A tryptophan set among the β-strands is the most distinctive residue of this binding site on the SseB protein N-terminal domain-containing protein from *Gimesia panareensis*. Beside it run a lysine-rich strand and a patch of aromatic and proline side chains, so a binder here meets both charge and grease. The binder is a minibinder of 63 residues.

Target sequence: MTLNEVLAKYKDSPVGVSIVPMTRALENIEVYIPVLEAPSPETRKVTLKISKDKRGLSWAYFYTDRKEFSSAFPEGSKYVATPFKDAFNIIKSDSTFGGIFINRSPEMMYLIPKEVFDQVSETLDDKK

Starting binder sequence: MVIRRVPLEDDPEWRALREAIDEYVDVGEENGGDLNSPAVVALLREIRRRMRRRAYLAALASS

Structure prediction before any mutation:
Amino acid sequence: MTLNEVLAKYKDSPVGVSIVPMTRALENIEVYIPVLEAPSPETRKVTLKISKDKRGLSWAYFYTDRKEFSSAFPEGSKYVATPFKDAFNIIKSDSTFGGIFINRSPEMMYLIPKEVFDQVSETLDDKK
Amino acid sequence: MVIRRVPLEDDPEWRALREAIDEYVDVGEENGGDLNSPAVVALLREIRRRMRRRAYLAALASS
């Protein structure tokens, strides 16, 4: 099932129902991630553009295509493009992240709160 | 690799997204972390409605 098909099917479903099919749709997609500063061969640093929630936890922004990215950053932004699985694992490994906000358009937006990160990991790891 | 973070600028569009995130966090906590709660579903529907309205207004402003 494609990402567009999953989002259309599950648009009115709770995240507990939709997270597995969403993860299956995302697992082979490269995501665009807005950054202030991309890593260089000499430095192993990346600076992500984030929002803080009321708990003080960071929310990362992932965009599944350039149209969604350009909509969020009409004047442009530096970015990294990387497989969803790699980006997700980096975010999950840092307990100061509260979630991931996927895309921006009402048809394509999806929120992955930290409360389902384990389910995302299980789904990604269950693939053979 | 070292992951650093910088907050996005506090303009009206990014502020609206931060407020949506906070509402989502609040509803989840108020429902004991039940991600299947009708209140969580209703909030997500409302957030999408707001984003649709913003997109419509932005399209009008650019026409």
């Amino acid at each position: 099932m494609t990402l567009n098909e999953v989002l259309a099917k599950y648009k009115d479903s709770p995240v507990g129902v939709s997270i597995v099919p969403m993860t299956r749709a995302l697992e082979n997609i490269e995501v665009y991630i807005p950054v202030l500063e991309a890593p260089s061969p000499e430095t192993r640093k990346v600076t992500l553009k984030i929002s803080k929630d009321k708990r003080g936890l960071s929310w990362a922004y992932f965009y599944t295509d350039r149209k969604e990215f350009s909509s969020a950053f009409p004047e442009g932004s530096k970015y990294v493009a990387t497989p969803f699985k790699d980006a997700f694992n980096i975010i999950k490994s840092d307990s100061t992240f509260g979630g991931i906000f996927i895309n921006r358009s009402p048809e394509m937006m999806y929120l992955i709160p930290k409360e389902v990160f384990d389910q995302v990991s299980e789904t990604l790891d269950d693939k053979k | 690799m070292v992951i650093r973070r910088v907050p996005l600028e506090d303009d009206p569009e990014w502020r609206a997204l931060r407020e949506a995130i906070d509402e989502y966090v609040d509803v989840g906590e108020e429902n004991g972390g039940d991600l299947n709660s009708p209140a969580v579903v209703a909030l997500l529907r409302e957030i999408r409605r707001r984003m649709r309205r913003r997109a419509y207004l932005a399209a009008l402003a650019s026409s």

The tryptophan is target Trp59. In the starting model, the binder's Ile21 and Tyr24 rest against it. The binder's first strand, residues 2 to 6, pairs with target residues 44 to 50. Its first helix crosses the aromatic patch and the acidic and basic residues near Trp59, while its second helix lies over target Lys11 to Pro14 and Pro106 to Met109. All structures and outcomes here are computed, not measured: each change in binding reflects how a structure prediction model scores that variant's interface.

The starting design is the first incumbent, and a variant replaces it only when its predicted binding is better.

## Variant 1: Glu13, Arg45 and Arg48

The mutations are glutamate 13 to aspartate, arginine 45 to leucine and arginine 48 to leucine. This variant is a far poorer predicted binder, so the incumbent stays. Asp13 gains a salt bridge with target Arg104, which Glu13 hardly reaches. On the second helix, however, Leu45 loses the salt bridge to target Asp12, and Leu48 keeps Met109 but loses the side-chain hydrogen bond to the backbone of Lys11. A likely reason is that leucine cannot answer the charge and polarity there.

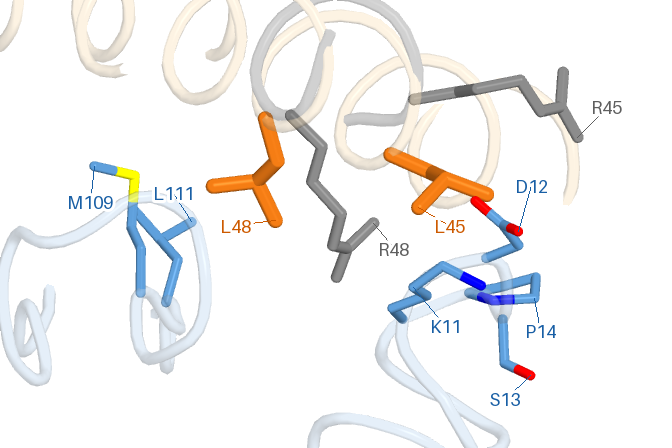
Arginine 45 and arginine 48 to leucine, near target Asp12, Lys11 and Met109; the old side chains are gray, the new ones orange and the target's residues blue. The close-ups each come from a single predicted structure, whose polar contacts are dashed; the text counts only contacts that most of the models share.

## Variant 2: Leu8

Leucine 8 to phenylalanine is the only mutation. The modelled interface deteriorates badly, and the incumbent is kept. Leu8 sits in a loop after the first strand, touching target Lys49, Ile50, Tyr61 and Phe73, while its backbone hydrogen-bonds to Ile50. With Phe8 the model no longer places the binder reliably, so no new contacts can be read. The larger ring may simply not fit this pocket.

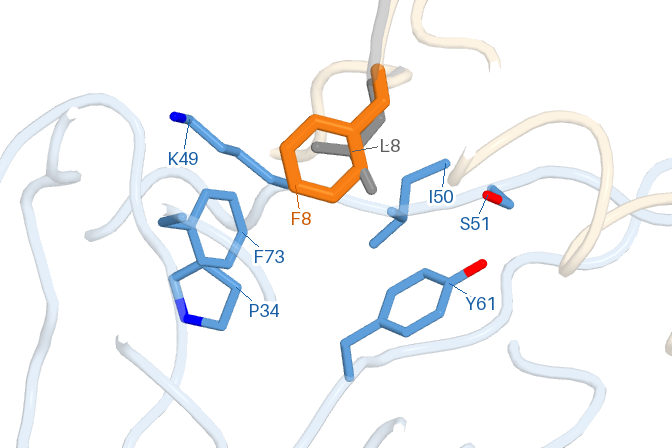
Leucine 8 to phenylalanine, with target Lys49, Ile50, Tyr61 and Phe73.

## Variant 3: Leu35 and Arg48

Here leucine 35 becomes isoleucine and arginine 48 becomes alanine. The pair underperforms the incumbent in silico and is not carried forward. In the loop between the helices, Ile35 still touches target Val15 but exchanges Val116 for Glu115. Ala48 gives up the hydrogen bond to the Lys11 backbone and makes only slight contact with Pro106 and Met109. Alanine is probably too short to replace arginine's reach, though the two mutations are not separated.

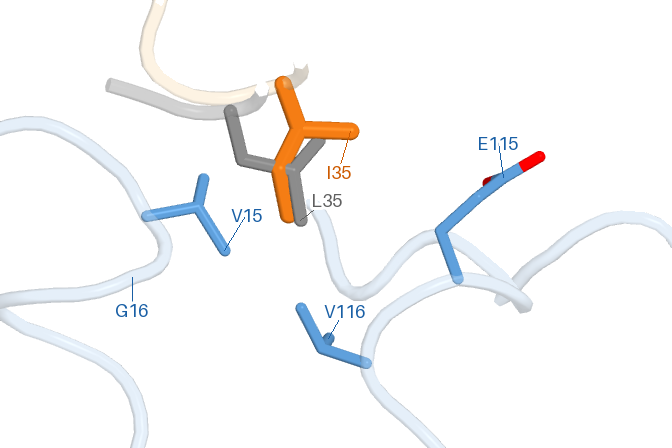
Leucine 35 to isoleucine, with target Val15, Glu115 and Val116.

## Variant 4: Val6, Leu8, Leu17 and Leu35

Four mutations come together: valine 6 to leucine, leucine 8 to histidine, leucine 17 to lysine and leucine 35 to phenylalanine. Predicted binding is essentially unchanged, and the incumbent remains. Leu6 loses the strand pairing with target Leu48 and Ile50, and His8 has no lasting contact. Against that, Lys17 lies on Tyr61 and hydrogen-bonds to Tyr63, while Phe35 reaches Pro113 and Glu115. The gains and losses may cancel.

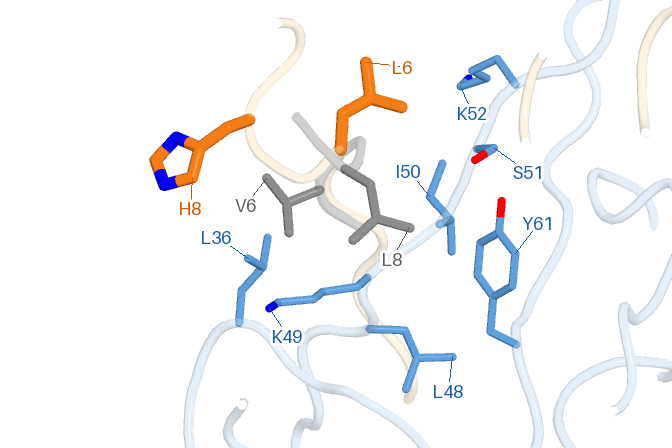
Valine 6 to leucine and leucine 8 to histidine, near target Leu36, Leu48, Ile50 and Tyr61.

## Variant 5: Arg18, Arg48 and Arg52

Three arginines change: 18 to phenylalanine, 48 to serine and 52 to glutamine. The result is a poorer predicted binder than the incumbent, which stays in place. Phe18 still touches target Ser51, and Gln52 still touches Pro106. Ser48 is where contact visibly goes: the hydrogen bond to the Lys11 backbone disappears, and little remains against Met109. Serine's short side chain is a plausible cause, but the other two changes cannot be excluded.

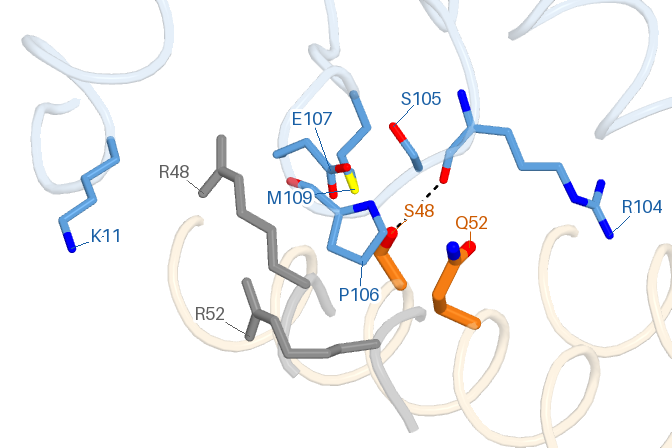
Arginine 48 to serine and arginine 52 to glutamine, near target Lys11, Pro106 and Met109.

## Variant 6: Val2, Arg4, Val25 and Ile47

The mutations are valine 2 to threonine, arginine 4 to glutamate, valine 25 to threonine and isoleucine 47 to leucine. Together they make a much poorer predicted binder, and the incumbent holds. Arg4 lies close to target Lys45, a like charge, so glutamate might have seemed the better match. Yet the model loses confidence in the whole arrangement, including the strand pairing at residues 2 and 4. With no dependable contacts to compare, the cause stays open.

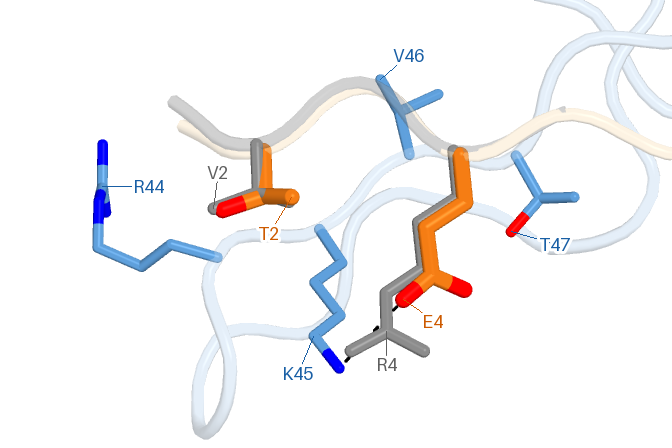
Valine 2 to threonine and arginine 4 to glutamate, beside target Arg44, Lys45, Val46 and Thr47.

## Variant 7: Glu13, Leu17, Arg18 and Val25

All four mutations fall on the first helix: glutamate 13 to threonine, leucine 17 to phenylalanine, arginine 18 to glutamine and valine 25 to tyrosine. The modelled interface is far worse, leaving the incumbent unchanged. Before the change, Leu17 meets target Phe101, Arg18 meets Ser51, and Val25 fits between Asp53 and Arg55. Afterward the binder has no trustworthy placement. Added bulk at 17 and 25 could be to blame, but nothing here isolates it.

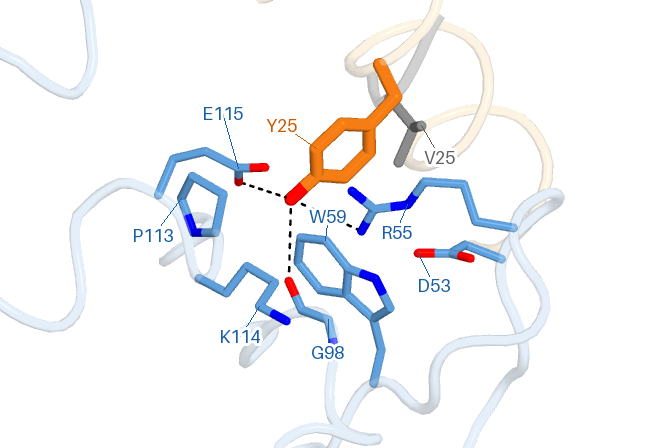
Valine 25 to tyrosine, near target Asp53, Arg55 and Trp59.

## Variant 8: Arg5 and Val25

Arginine 5 becomes phenylalanine and valine 25 becomes asparagine. This variant underperforms in silico, and the incumbent is retained. Phe5 keeps target Ile50 and Phe97 and adds Leu48, but gives up the salt bridge with Asp94 and the hydrogen bonds to Ser58 and Thr96. Asn25 hydrogen-bonds to Asp53 yet loses Arg55. The lost charge pairing may outweigh the added greasy contact in this setting; the contacts cannot say which mutation matters more.

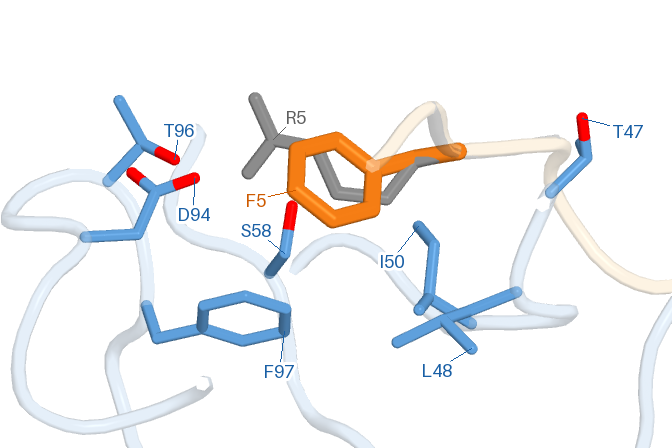
Arginine 5 to phenylalanine, with target Leu48, Ile50, Asp94 and Phe97.

## Variant 9: Arg4 and Asp22

Here arginine 4 changes to histidine and aspartate 22 to valine. Predicted binding falls sharply, so the incumbent stays. His4 keeps every contact of Arg4, including the backbone pairing with target Val46 and Leu48. Val22 still touches Asp53 and Lys54, but the side-chain hydrogen bond to the Lys54 backbone is gone. Valine offers neither charge nor polarity beside that lysine, a probable part of the loss, though the histidine is not cleared.

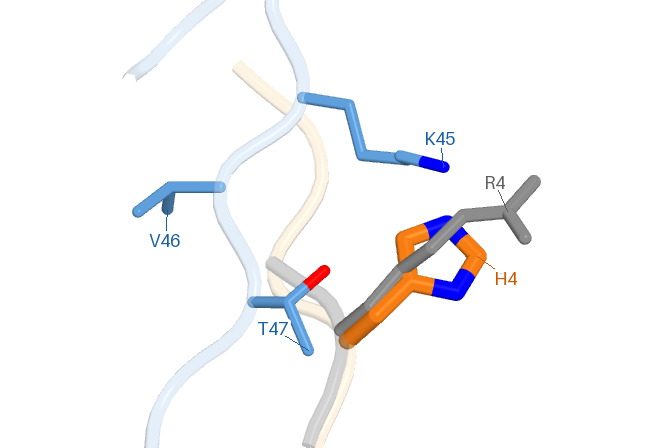
Arginine 4 to histidine, with target Lys45, Val46 and Thr47.

## Variant 10: Val2 and Leu35

Valine 2 is changed to threonine and leucine 35 to tyrosine. The variant outperforms the incumbent in silico and takes its place. Thr2 preserves the strand pairing with target Arg44 and Val46. Tyr35 leaves Val15 and Val116 for Pro113 and Glu115. Elsewhere, Val25 now touches Trp59, and Glu29 forms a salt bridge with Arg55, despite sitting near the like-charged Glu115. An aromatic ring probably suits Pro113 better than leucine does.

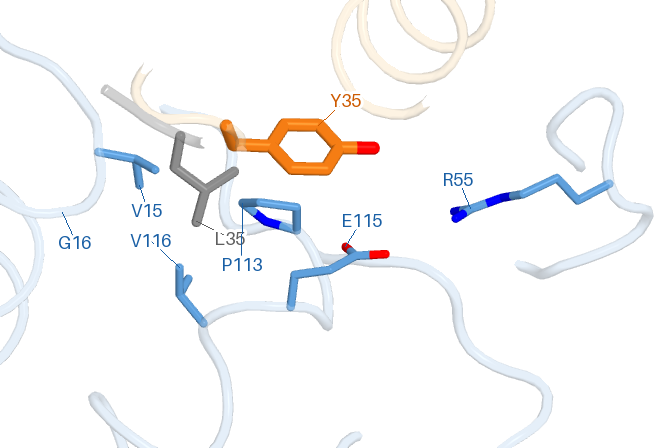
Leucine 35 to tyrosine, with target Val15, Pro113, Glu115 and Val116.

## Variant 11: Leu44 and Arg45

Two neighbors on the second helix change, leucine 44 to phenylalanine and arginine 45 to tyrosine. There is no meaningful difference in predicted binding, and the incumbent is kept. Phe44 finds target Met109 and Leu111, where Leu44 had no steady partner. Tyr45 loses the salt bridge to Asp12, but the binder's Arg48 picks one up. That replacement charge pair may help to explain the level result.

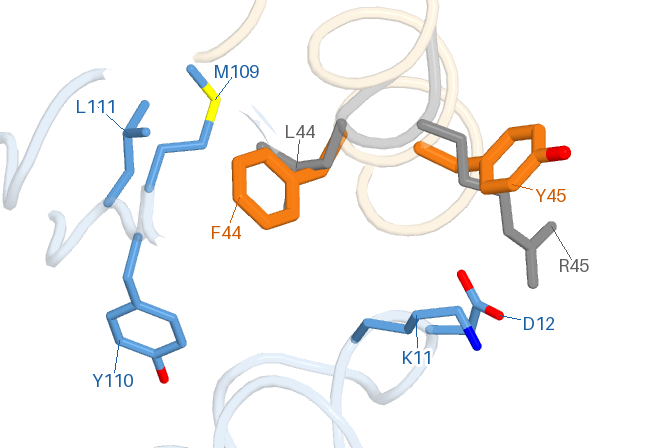
Leucine 44 to phenylalanine and arginine 45 to tyrosine, near target Asp12, Met109 and Leu111.

## Variant 12: Arg18, Ile21, Arg45 and Arg52

The mutations are arginine 18 to histidine, isoleucine 21 to alanine, arginine 45 to phenylalanine and arginine 52 to isoleucine. This is a far poorer predicted binder, and it is set aside. His18 actually gains contacts, among them a hydrogen bond to target Ser51, and Ile52 keeps Pro106. Phe45 touches Lys11 through Pro14 but loses the charge pair with Asp12. Ala21 still meets Trp59 and Phe101, though with a smaller side chain that probably fills less space.

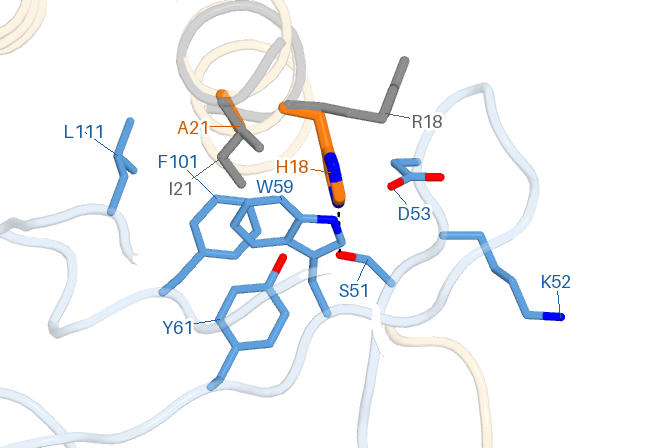
Arginine 18 to histidine and isoleucine 21 to alanine, near target Ser51, Asp53, Trp59 and Phe101.

## Variant 13: Val6 and Glu13

Valine 6 becomes isoleucine and glutamate 13 becomes glutamine. Predicted binding stays level, and so the incumbent does not change. Ile6 keeps the contacts with target Leu36, Thr47 and Lys49 and the strand pairing with Leu48 and Ile50. Gln13 replaces the salt bridge to Arg104 with a hydrogen bond. Both substitutions are conservative in size, which fits the small effect.

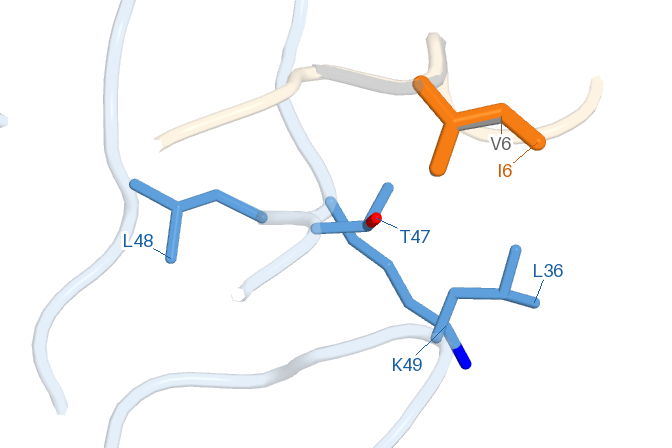
Valine 6 to isoleucine, with target Leu36, Thr47, Leu48 and Lys49.

## Variant 14: Leu8 and Arg48

Leucine 8 is changed to tyrosine and arginine 48 to isoleucine. The modelled interface deteriorates severely, and the incumbent stands. Leu8 had filled the space among target Lys49, Ile50, Tyr61 and Phe73, and Arg48 had held the Lys11 backbone. Neither replacement can be located with confidence. A bulky ring at 8 and the loss of a polar group at 48 are both reasonable suspects.

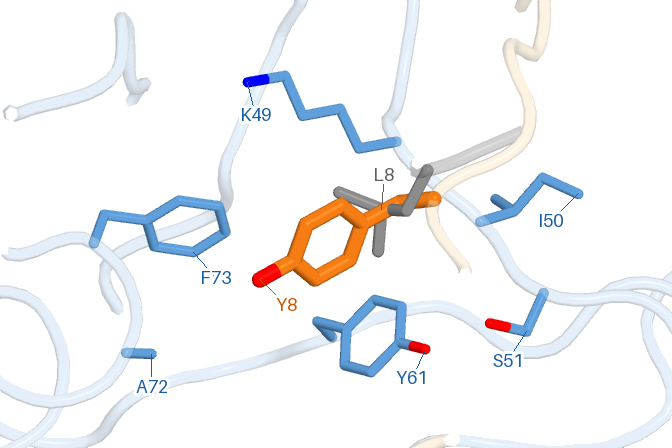
Leucine 8 to tyrosine, with target Lys49, Ile50, Tyr61 and Phe73.

## Variant 15: Glu19

Glutamate 19 to arginine is a lone mutation on the first helix. It yields a better predicted binder, which becomes the incumbent. Neither side chain has a steady contact with the target. Small shifts appear elsewhere: the binder's Met1 touches target Pro39, Ile21 touches Asp53 and Tyr35 regains Val15, while Glu29 loses its salt bridge with Arg55. These contacts do not really explain the gain.

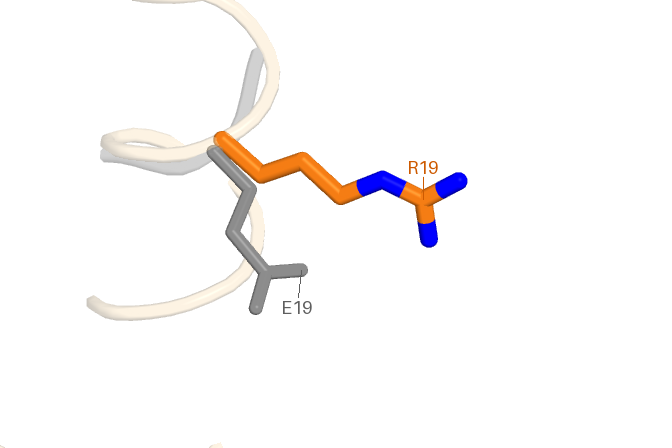
Glutamate 19 to arginine, with no target residue close enough to be drawn.

## Variant 16: Met1, Asn36 and Val41

Methionine 1 changes to alanine, asparagine 36 to glutamate and valine 41 to isoleucine. The variant is a poorer predicted binder, and the incumbent continues. Ala1 drops target Pro39, Arg44 and Val46. Glu36 keeps the side-chain hydrogen bond to the Gly16 backbone, and Ile41 keeps Pro14 but loses Asp12 and Ser13. Alanine's small size at the strand's start may contribute, although the three mutations remain entangled.

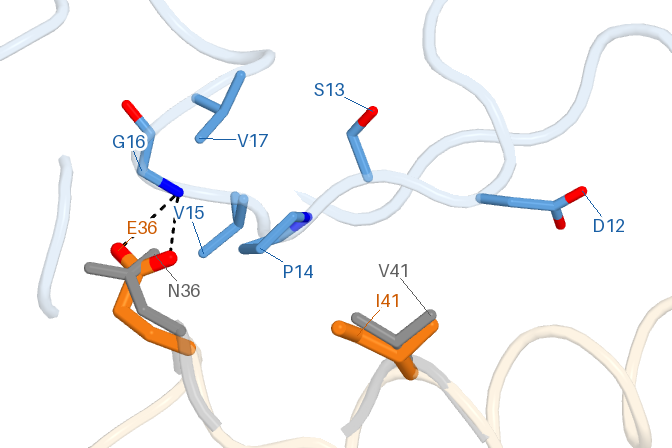
Asparagine 36 to glutamate and valine 41 to isoleucine, near target Asp12, Ser13, Pro14 and Gly16.

## Variant 17: Arg5, Trp14, Leu17 and Met51

The four mutations are arginine 5 to phenylalanine, tryptophan 14 to asparagine, leucine 17 to lysine and methionine 51 to phenylalanine. The modelled interface improves, making this the new incumbent. Phe5 again trades its polar partners for target Leu48, Ile50 and Phe97. Asn14 loses Tyr61, Ala72 and Phe73 altogether. Lys17 keeps Phe101 while adding Tyr61 and a hydrogen bond to Tyr63, and Phe51 stays on Met109. Glu9 and Glu29 form salt bridges with Lys49 and Arg55. These added polar and charged pairings may compensate for the lost tryptophan.

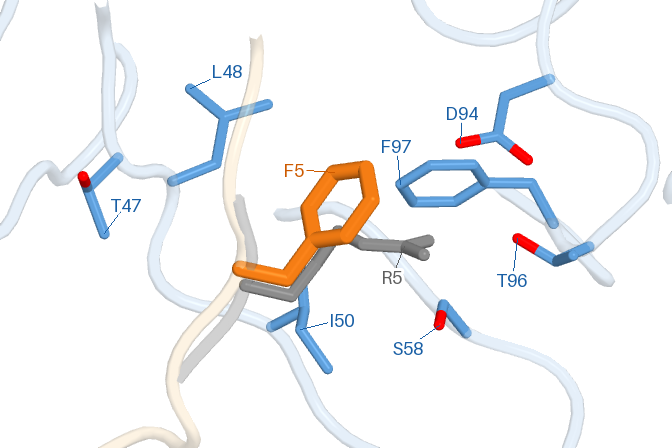
Arginine 5 to phenylalanine, with target Leu48, Ile50, Asp94 and Phe97.

## Variant 18: Val27, Leu44 and Ser63

Valine 27 becomes alanine, leucine 44 becomes tyrosine and serine 63 becomes glutamine. This combination outperforms the incumbent in silico and replaces it. Positions 27 and 63 have no steady target contact before or after. Tyr44 settles against target Leu111 and hydrogen-bonds through its side chain to that residue's backbone, where Leu44 made only marginal contact. Tyrosine's mix of ring and hydroxyl plausibly helps, but its share of the gain is not isolated.

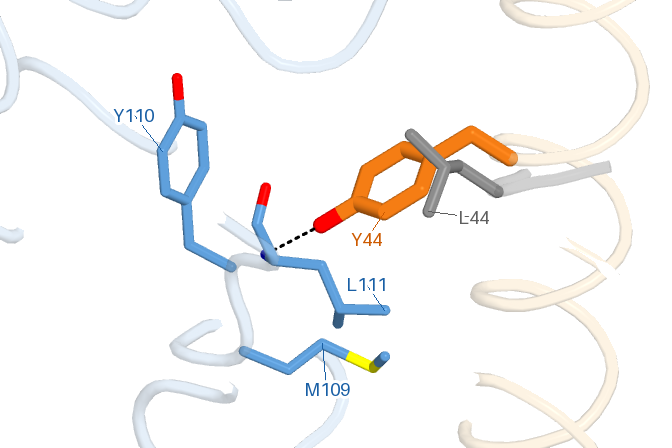
Leucine 44 to tyrosine, with target Met109, Tyr110 and Leu111.

## Variant 19: Ile21 and Phe51

Isoleucine 21 is changed to tyrosine and phenylalanine 51 to isoleucine. Predicted binding is far poorer, and the incumbent is retained. Ile21 had touched target Asp53, Trp59 and Phe101, while Phe51 had covered Phe101 and Met109. The new model gives no dependable placement for either residue. Both changes alter side-chain size around Phe101, which may disturb the fit there.

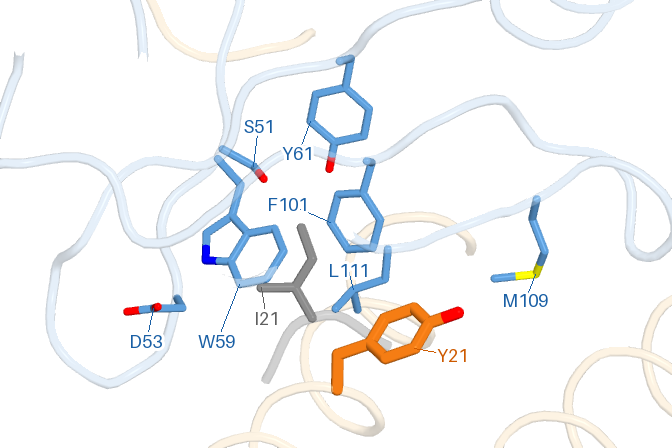
Isoleucine 21 to tyrosine, with target Asp53, Trp59, Tyr61 and Phe101.

## The final design

The best design is the one from variant 18, a far better predicted binder than the starting point, with a confidently modelled interface.

Final binder sequence: MTIRFVPLEDDPENRAKRRAIDEYVDAGEENGGDYNSPAVVALYREIRRRFRRRAYLAALASQ

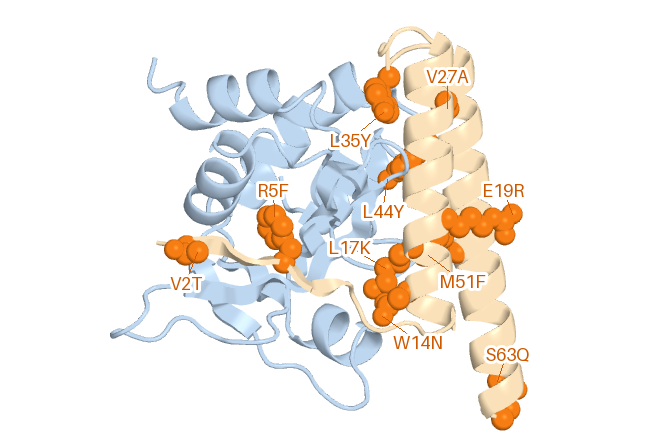
The whole final complex, with the target pale blue, the binder pale orange and the side chains that differ from the start shown as orange spheres.

## What this target wants from a binder

The predictions favor a first strand that stays paired with target residues 44 to 50. Threonine is tolerated at position 2, and valine or isoleucine at 6. Arg4 is best left alone, since both variants that change it fare far worse, albeit in company. Phenylalanine at 5 appears in one poorer and one better variant, so its value depends on context.

At position 8, leucine is the safe choice: phenylalanine alone is far worse, and tyrosine fails alongside another change. Near Trp59 and Phe101, Ile21 seems well sized, as the variants with alanine or tyrosine there both do badly. Lysine at 17 suits the neighboring tyrosines, and Asp22 and Val25 appear worth keeping.

Around Pro113 and Leu111, the predictions lean toward tyrosine at 35 and 44. On the second helix, Arg48 deserves protection: leucine, alanine, serine and isoleucine all occur in poorer variants, though never alone. Arg45 offers a charge partner for target Asp12, but tyrosine there is tolerated in one pairing. Phenylalanine at 51 fits beside Met109 and Phe101.

What to avoid, then, is bulk at position 8, greasy or very short replacements for Arg48, and a loss of polarity beside Lys54. The arginine at 19 is a reminder that a predicted gain can come without a contact to explain it.